Computed effects of paired mutations in a 67-residue minibinder against a four helix bundle protein

The target is a four helix bundle protein from the Patescibacteria group, and the binder is a 67-residue minibinder.

Target sequence: MTQTGKKYDLEERTAKFGESVIVLCRKVRQDNIISPIVNQLVRAATSVGANYMEANGASSRKDFINKIFICKKEIQETKHWLRMLKSSQPAID

Starting binder sequence: MSRDRDRDDRDDRDEREIDREILKAFAELFIDRLGEARGRELFLEVFEGVFSREDVAEAFAEVLAEQ

Co-folded model of the target and the binder:
Amino acid sequence: MTQTGKKYDLEERTAKFGESVIVLCRKVRQDNIISPIVNQLVRAATSVGANYMEANGASSRKDFINKIFICKKEIQETKHWLRMLKSSQPAID
Amino acid sequence: MSRDRDRDDRDDRDEREIDREILKAFAELFIDRLGEARGRELFLEVFEGVFSREDVAEAFAEVLAEQ
Repeated sequence: MTQTGKKYDLEERTAKFGESVIVLCRKVRQDNIISPIVNQLVRAATSVGANYMEANGASSRKDFINKIFICKKEIQETKHWLRMLKSSQPAID
Repeated sequence: MSRDRDRDDRDDRDEREIDREILKAFAELFIDRLGEARGRELFLEVFEGVFSREDVAEAFAEVLAEQ
């Protein structure tokens, strides 16, 4: 039994998430106030992807759930930084 | 001048798209690891409050339709 198609689909979905965050960040003008926010956003978002892949490779249900809660925390942080970035846009213009 | 306001609307769309992409990724992972019934139940429980209930349910339904 092969899971190549399913495994590839999962990896591709998390890559799309990471790429979308990167694309968003590239649209933002950088300055001394915005750059730290973008840096934190990218770090949190890439951590989501890393922990997603660890959950995918989990060897037990307990390990899977533990990794999912790590992902949840990093998603919440990602959304926080997205909100901070959105709030900072009018100040730049 | 109107470009700045269009830019704000585009930022909201980008955020919704990012939310949708990550929700679908996790929905697929939950289905793969737990099956449809249990995966749905836990997925909704884990992600309610982080995302809107509507977005969470819709993402799960979309992934099922793609299966």

All structures and effects described here are computed: a structure prediction model, not a laboratory assay, decides whether a mutation counts as helpful or harmful, and real binding is unknown.

Trial 1 combines Glu21Arg and Phe30Ala, both in the binder's first helix. In the starting design, Glu21 lies against the target's Lys16 and hydrogen-bonds to its Ser20, while Phe30 rests on the target's Phe64 and Ile68. Computed binding goes down sharply, and the starting design remains the working design. Arg21 keeps only faint contact with Lys16 and Ser20, and Ala30 only grazes Phe64, although the binder's Leu42 now reaches Phe64 and Ile68. A likely reason is that Arg21 brings a positive charge near Lys16 while Ala30 gives up apolar surface; the two effects cannot be separated.

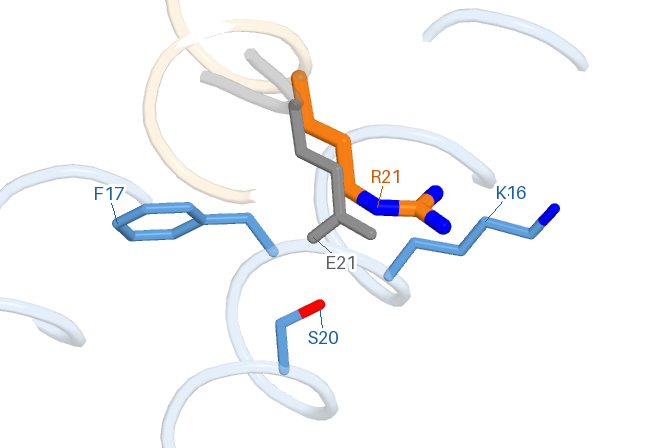
Close-up of Glu21Arg, with the old side chain in gray, the new one in orange and the target's Lys16, Phe17 and Ser20 in blue. These views use one predicted model apiece and draw its polar contacts as dashes; the description keeps to bonds found in a majority of the models.

Trial 2 combines Ala25Glu in helix 1 with Leu42Tyr in helix 2. Ala25 touches the target's Arg13 and Tyr52, and its backbone hydrogen-bonds to Tyr52; Leu42 makes only slight contact with Ile65. The pair causes a large drop in computed binding, so the working design is unchanged. The model no longer places the binder reliably, which leaves no new contacts to read. Glu25 may simply be too large and too polar for a spot that holds a small alanine, but Tyr42 could equally be at fault.

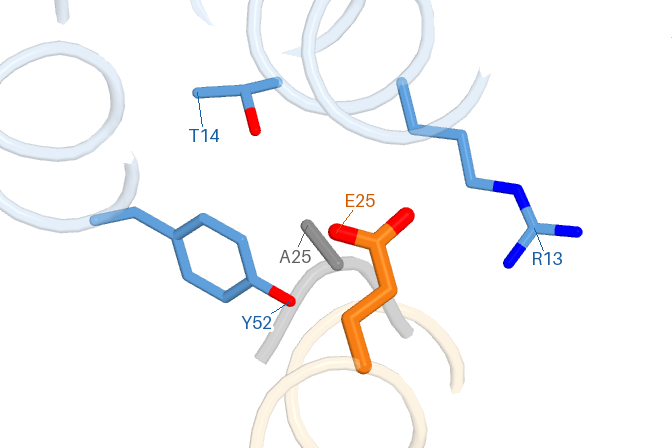
Close-up of Ala25Glu with the target's Arg13, Thr14 and Tyr52.

Trial 3 combines Glu21Leu and Phe26Met in helix 1. Glu21 has the contacts with Lys16 and Ser20 described above, and Phe26 sits among the target's Val48, Tyr52, Ile68, Cys71 and Ile75. Computed binding goes up, and both mutations enter the working design. Leu21 now touches Lys16 and Phe17, while Met26 keeps Tyr52 and Ile68 from the larger set. An apolar side chain beside Phe17 plausibly helps, but the trial does not show how the gain divides between the two positions.

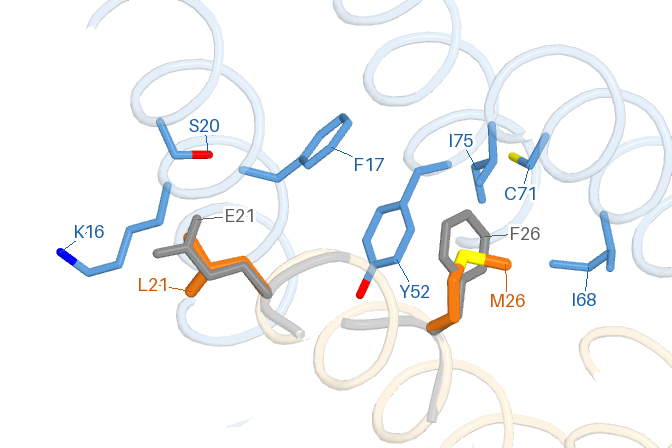
Close-up of Phe26Met and Glu21Leu with the target's Lys16, Phe17, Ser20, Tyr52, Ile68, Cys71 and Ile75.

Trial 4 combines Ile18Phe and Glu28Asp, again in helix 1. Ile18 nestles against the target's Phe17, Val21, Leu24 and Leu82. Glu28 touches Leu10 and Arg13 and forms a salt bridge with Arg13, despite lying near the like-charged Asp9. With this pair, computed binding goes down, and the working design stays as it is. Phe18 exchanges Leu24 for Thr78, Asp28 keeps its salt bridge, and the binder's Val46 loses its contact with Lys72. The bulkier ring may suit this apolar patch less well than isoleucine, though the contacts alone do not settle the matter.

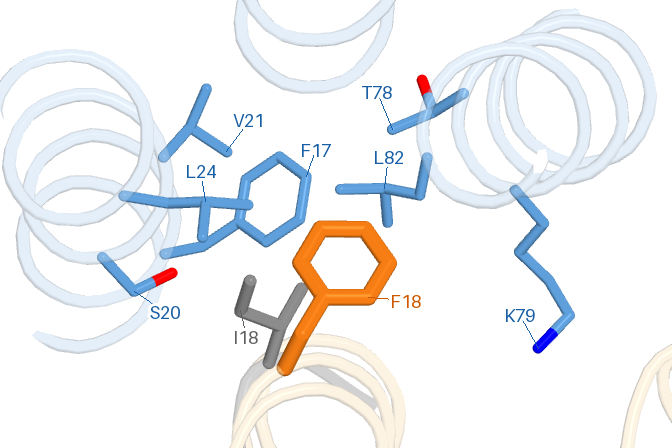
Close-up of Ile18Phe with the target's Phe17, Ser20, Val21, Leu24, Thr78, Lys79 and Leu82.

Trial 5 combines Arg33Trp, near the end of helix 1, with Gln67Asn at the binder's last residue. The Arg33 side chain hydrogen-bonds to the backbone of the target's Asn56 and Ala58 and also lies on Phe64; Gln67 has only slight contact with Gln3 and Lys6. Computed binding falls a long way, and neither mutation is kept. The predicted pose is too uncertain to interpret. Tryptophan could still offer apolar surface to Phe64, but it lacks arginine's charge and much of its hydrogen-bonding capacity, which is the likelier cause of the loss.

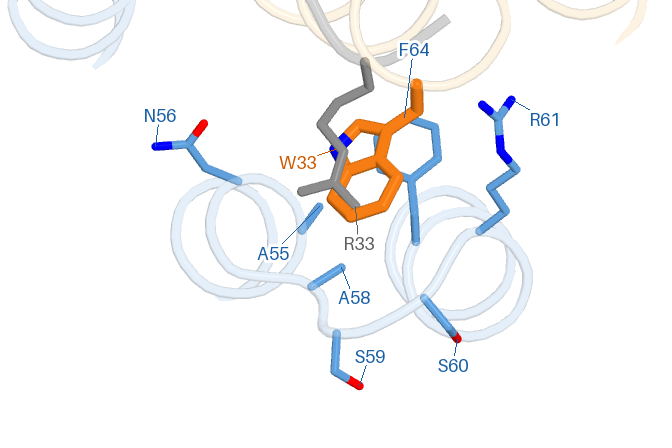
Close-up of Arg33Trp with the target's Ala55, Asn56, Ala58, Ser59, Ser60, Arg61 and Phe64.

Trial 6 combines Arg3Leu, near the start of helix 1, with Phe51Gly in a loop. Arg3 has no lasting contact with the target, whereas Phe51 covers Ile75 and the Lys79 side chain. The result is a large decrease in computed binding, and the working design stands. Leu3 is as free of contacts as Arg3 was, and Gly51 loses both of Phe51's. Some contacts appear elsewhere, including a backbone hydrogen bond from Val50 to Lys79, while Ala25 loses its backbone hydrogen bond to Tyr52. Loss of the aromatic side chain at 51 is the most probable explanation.

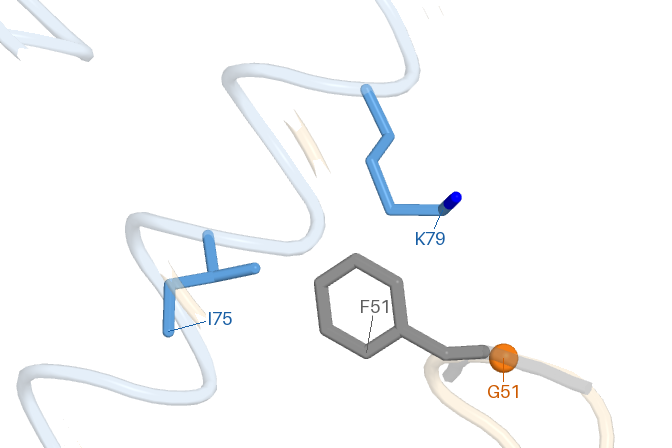
Close-up of Phe51Gly with the target's Ile75 and Lys79.

Trial 7 combines Lys24Leu and Phe30Ile in helix 1. Lys24 points its positive charge toward the target's Arg13, and Phe30 now touches Ile68 alone. Computed binding rises, and both mutations join the working design. Leu24 has little contact with Arg13, while Ile30 reaches both Phe64 and Ile68. Leu29 also gains Ile68, and Leu42 gains Ile65. Removing a like-charge repulsion at 24 could contribute, as could the better apolar contact at 30; the pair does not tell them apart.

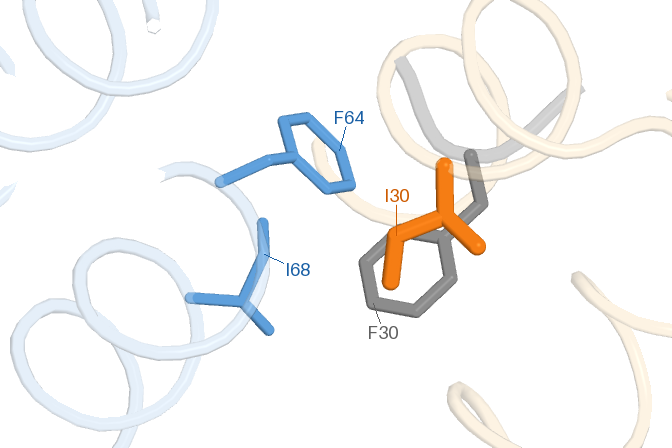
Close-up of Phe30Ile with the target's Phe64 and Ile68.

Trial 8 combines Glu17Arg and Asp32His in helix 1. Glu17 has no steady contact with the target, and Asp32 has only a light one with Lys6 and Leu10. Computed binding is essentially unchanged, and the working design is kept. Arg17 also finds no partner, and His32 settles against Leu10. Elsewhere, Gln67 loses a hydrogen bond to Lys6. The flat result fits two positions that contribute little contact to begin with.

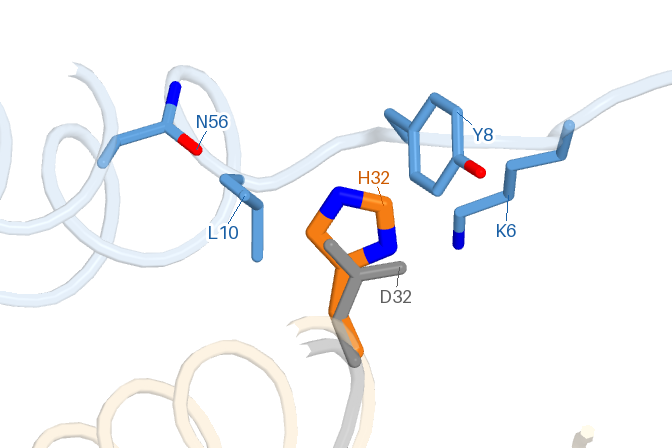
Close-up of Asp32His with the target's Lys6, Tyr8, Leu10 and Asn56.

Trial 9 combines Glu45Gln in helix 2 with Phe51Glu in the loop. Glu45 touches the target's Phe69, and Phe51 still covers Ile75 and Lys79. Computed binding drops steeply, so the working design is not altered. Gln45 has a weaker hold on Phe69. Glu51 forms a salt bridge with Lys79 but loses Ile75, and Glu15 loses its own salt bridge with Lys86. It seems that a new charge pair does not make up for the lost aromatic surface, though Gln45 may share the blame.

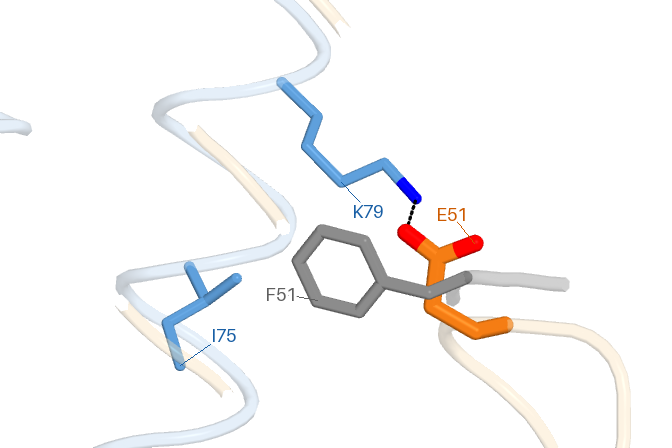
Close-up of Phe51Glu with the target's Ile75 and Lys79.

Trial 10 combines Leu29Ser and Arg33Ala in helix 1. Leu29 is surrounded by the target's Leu10, Tyr52, Asn56, Phe64 and Ile68, and Arg33 holds the backbone of Asn56 and Ala58 while touching Phe64. This double mutation brings a severe loss of computed binding, and the working design remains. The model offers no dependable placement for the variant. Serine is small and polar where the surroundings are largely apolar, and alanine cannot make arginine's side-chain hydrogen bonds; either change could be responsible.

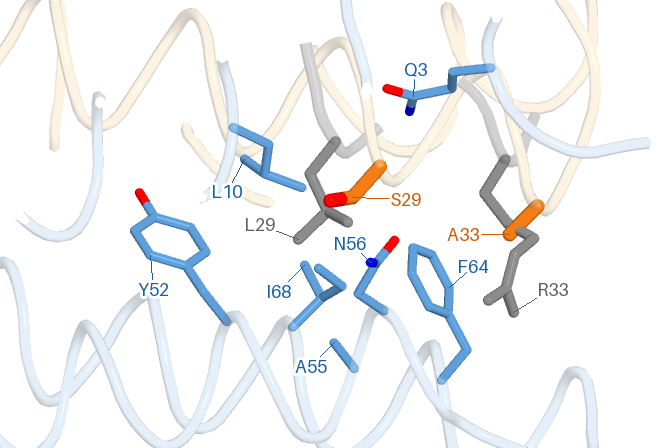
Close-up of Leu29Ser and Arg33Ala with the target's Gln3, Leu10, Tyr52, Ala55, Asn56, Phe64 and Ile68.

Trial 11 combines Leu42Ser in helix 2 with Phe51Lys in the loop. Leu42 now lies against the target's Ile65, Ile68 and Phe69, and Phe51 keeps its place on Ile75 and Lys79. Again computed binding goes down by a large margin, and the working design carries on unchanged. No trustworthy pose emerges. Both mutations replace apolar side chains with polar ones, and Lys51 would also set a positive charge near Lys79.

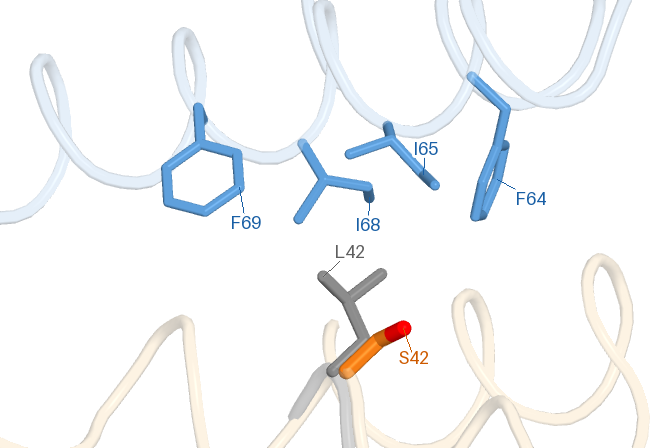
Close-up of Leu42Ser, laid onto the earlier design's pose, with the target's Phe64, Ile65, Ile68 and Phe69.

Trial 12 combines Asp14Thr and Asp32Glu in helix 1. Asp14 forms a salt bridge with the target's Lys27, and Asp32 has its light contact with Lys6 and Leu10. Computed binding hardly moves, and the working design is retained. Thr14 gives up the salt bridge and touches Leu24 instead; Glu32 behaves much as Asp32 did. The binder's Arg10 also no longer sits close to Lys27, a like charge, which may offset part of the loss.

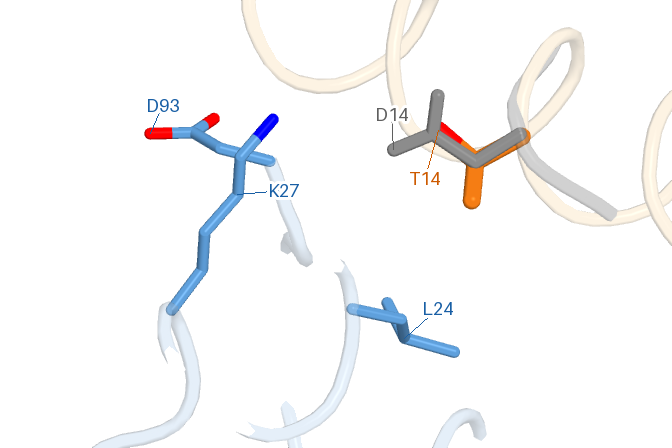
Close-up of Asp14Thr with the target's Leu24, Lys27 and Asp93.

Trial 13 combines Asp14Glu in helix 1 with Glu45Arg in helix 2. Asp14 pairs with Lys27, and Glu45 touches Phe69. There is no real change in computed binding, and the working design stays. Glu14 preserves the salt bridge, as expected from its matching charge, while Arg45 keeps only a trace of contact with Phe69.

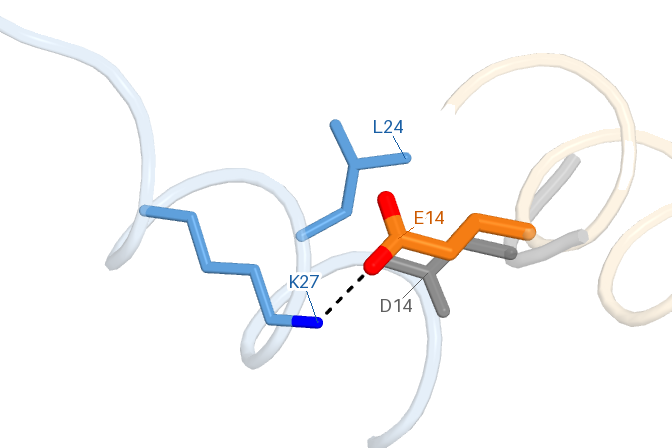
Close-up of Asp14Glu with the target's Leu24 and Lys27.

Trial 14 combines Asp19Thr in helix 1 with Val50Ile in the loop. Asp19 forms a salt bridge with the target's Lys79, and Val50 lies along Lys72, Gln76 and Lys79. Computed binding stays about level, and the working design is left alone. Thr19 has no steady contact. Ile50 keeps Lys72 and Gln76 and adds a backbone hydrogen bond to Lys79, which might balance the missing salt bridge.

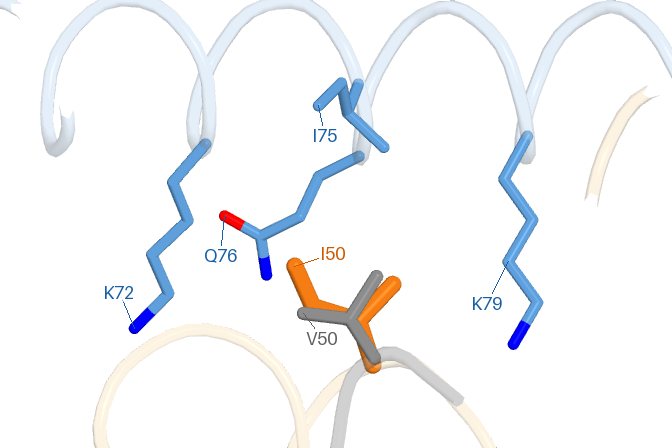
Close-up of Val50Ile with the target's Lys72, Ile75, Gln76 and Lys79.

Trial 15 combines Met26Phe in helix 1, restoring the starting residue, with Leu42His in helix 2. Met26 now touches Tyr52, Ile68, Cys71 and Ile75, and Leu42 touches Ile65, Ile68 and Phe69. Computed binding decreases, and the working design persists. Phe26 regains Val48 and keeps the other four, but His42 retains only Ile65. The more polar histidine in an apolar site is a reasonable suspect, though Phe26 cannot be cleared.

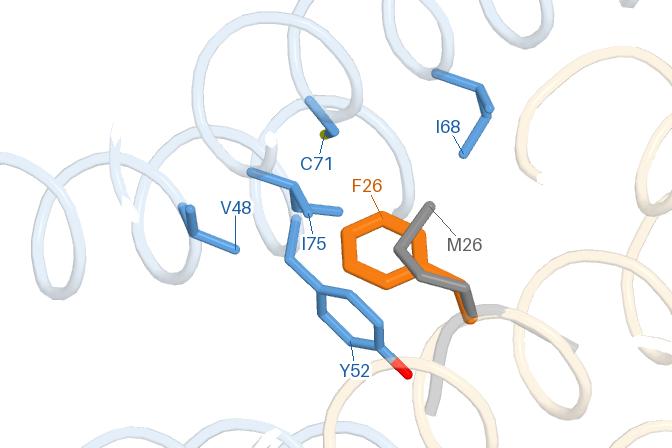
Close-up of Met26Phe with the target's Val48, Tyr52, Ile68, Cys71 and Ile75.

Trial 16 combines Leu29Phe in helix 1 with Val46Leu in helix 2. Leu29 has the five neighbors listed in trial 10, and Val46 touches the target's Ile68, Phe69 and Lys72. Computed binding goes down heavily, and the working design is not replaced. Phe29 loses Leu10 but gains Ala55, Leu46 loses Ile68, and Ala25 loses its contacts with Tyr52. Both new side chains are apolar, so added bulk is the likelier problem.

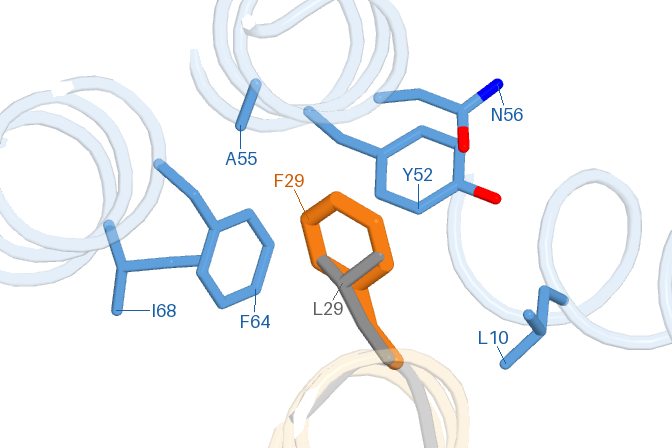
Close-up of Leu29Phe with the target's Leu10, Tyr52, Ala55, Asn56, Phe64 and Ile68.

Trial 17 combines Leu42Met and Val46Trp in helix 2, where Leu42 and Val46 have the contacts just described for trials 15 and 16. Computed binding falls, and the working design holds. Met42 loses all steady contact, while Trp46 touches Ile65 and Ile68 and makes a backbone hydrogen bond to Lys72. Perhaps the large tryptophan takes space that Leu42 had used near Ile65.

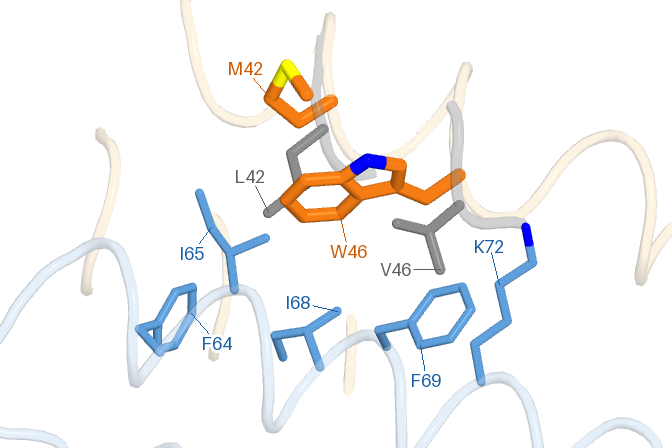
Close-up of Val46Trp and Leu42Met with the target's Phe64, Ile65, Ile68 and Phe69, and Lys72.

The best design overall is therefore the one reached in trial 7, which carries Glu21Leu, Lys24Leu, Phe26Met and Phe30Ile. Its computed binding is far above that of the starting design.

Final binder sequence: MSRDRDRDDRDDRDEREIDRLILLAMAELIIDRLGEARGRELFLEVFEGVFSREDVAEAFAEVLAEQ

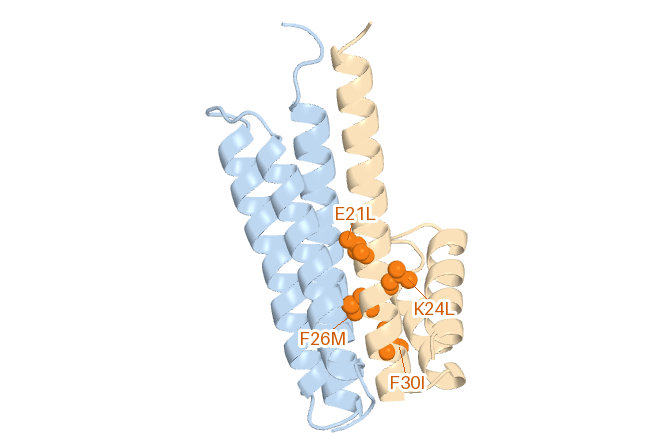
The whole final complex, with the target in pale blue, the binder in pale orange and the side chains that differ from the start as orange spheres.

The predictions favor a binder whose first helix presents a mostly apolar face to this target. Ile18, Leu21, Met26, Leu29 and Ile30 line that face, with small Ala25 beside Tyr52. Leu29 looks sensitive to both polarity and size, since serine and phenylalanine each appear in a pair with a large loss. Arg33 is best kept for its hydrogen bonds to the target's backbone; its tryptophan and alanine replacements both come with large losses. In helix 2, Leu42 and Val46 suit the region around Ile65, Ile68, Phe69 and Lys72, and every replacement tried there accompanies a loss. In the loop, an aromatic residue at 51 is favored over glycine, glutamate or lysine; the glycine trial is the clearest, because its partner mutation lies at a position without contacts. By contrast, positions 14, 17, 19, 32 and 50 tolerate the changes tried, so single salt bridges at the edge appear to matter less than the apolar core. What to avoid is positive charge near Lys16 or Arg13, polar groups in the apolar core, and extra bulk where the fit is already close. Because the mutations came in pairs, most of these lessons remain inferences about positions, not proven effects of single residues.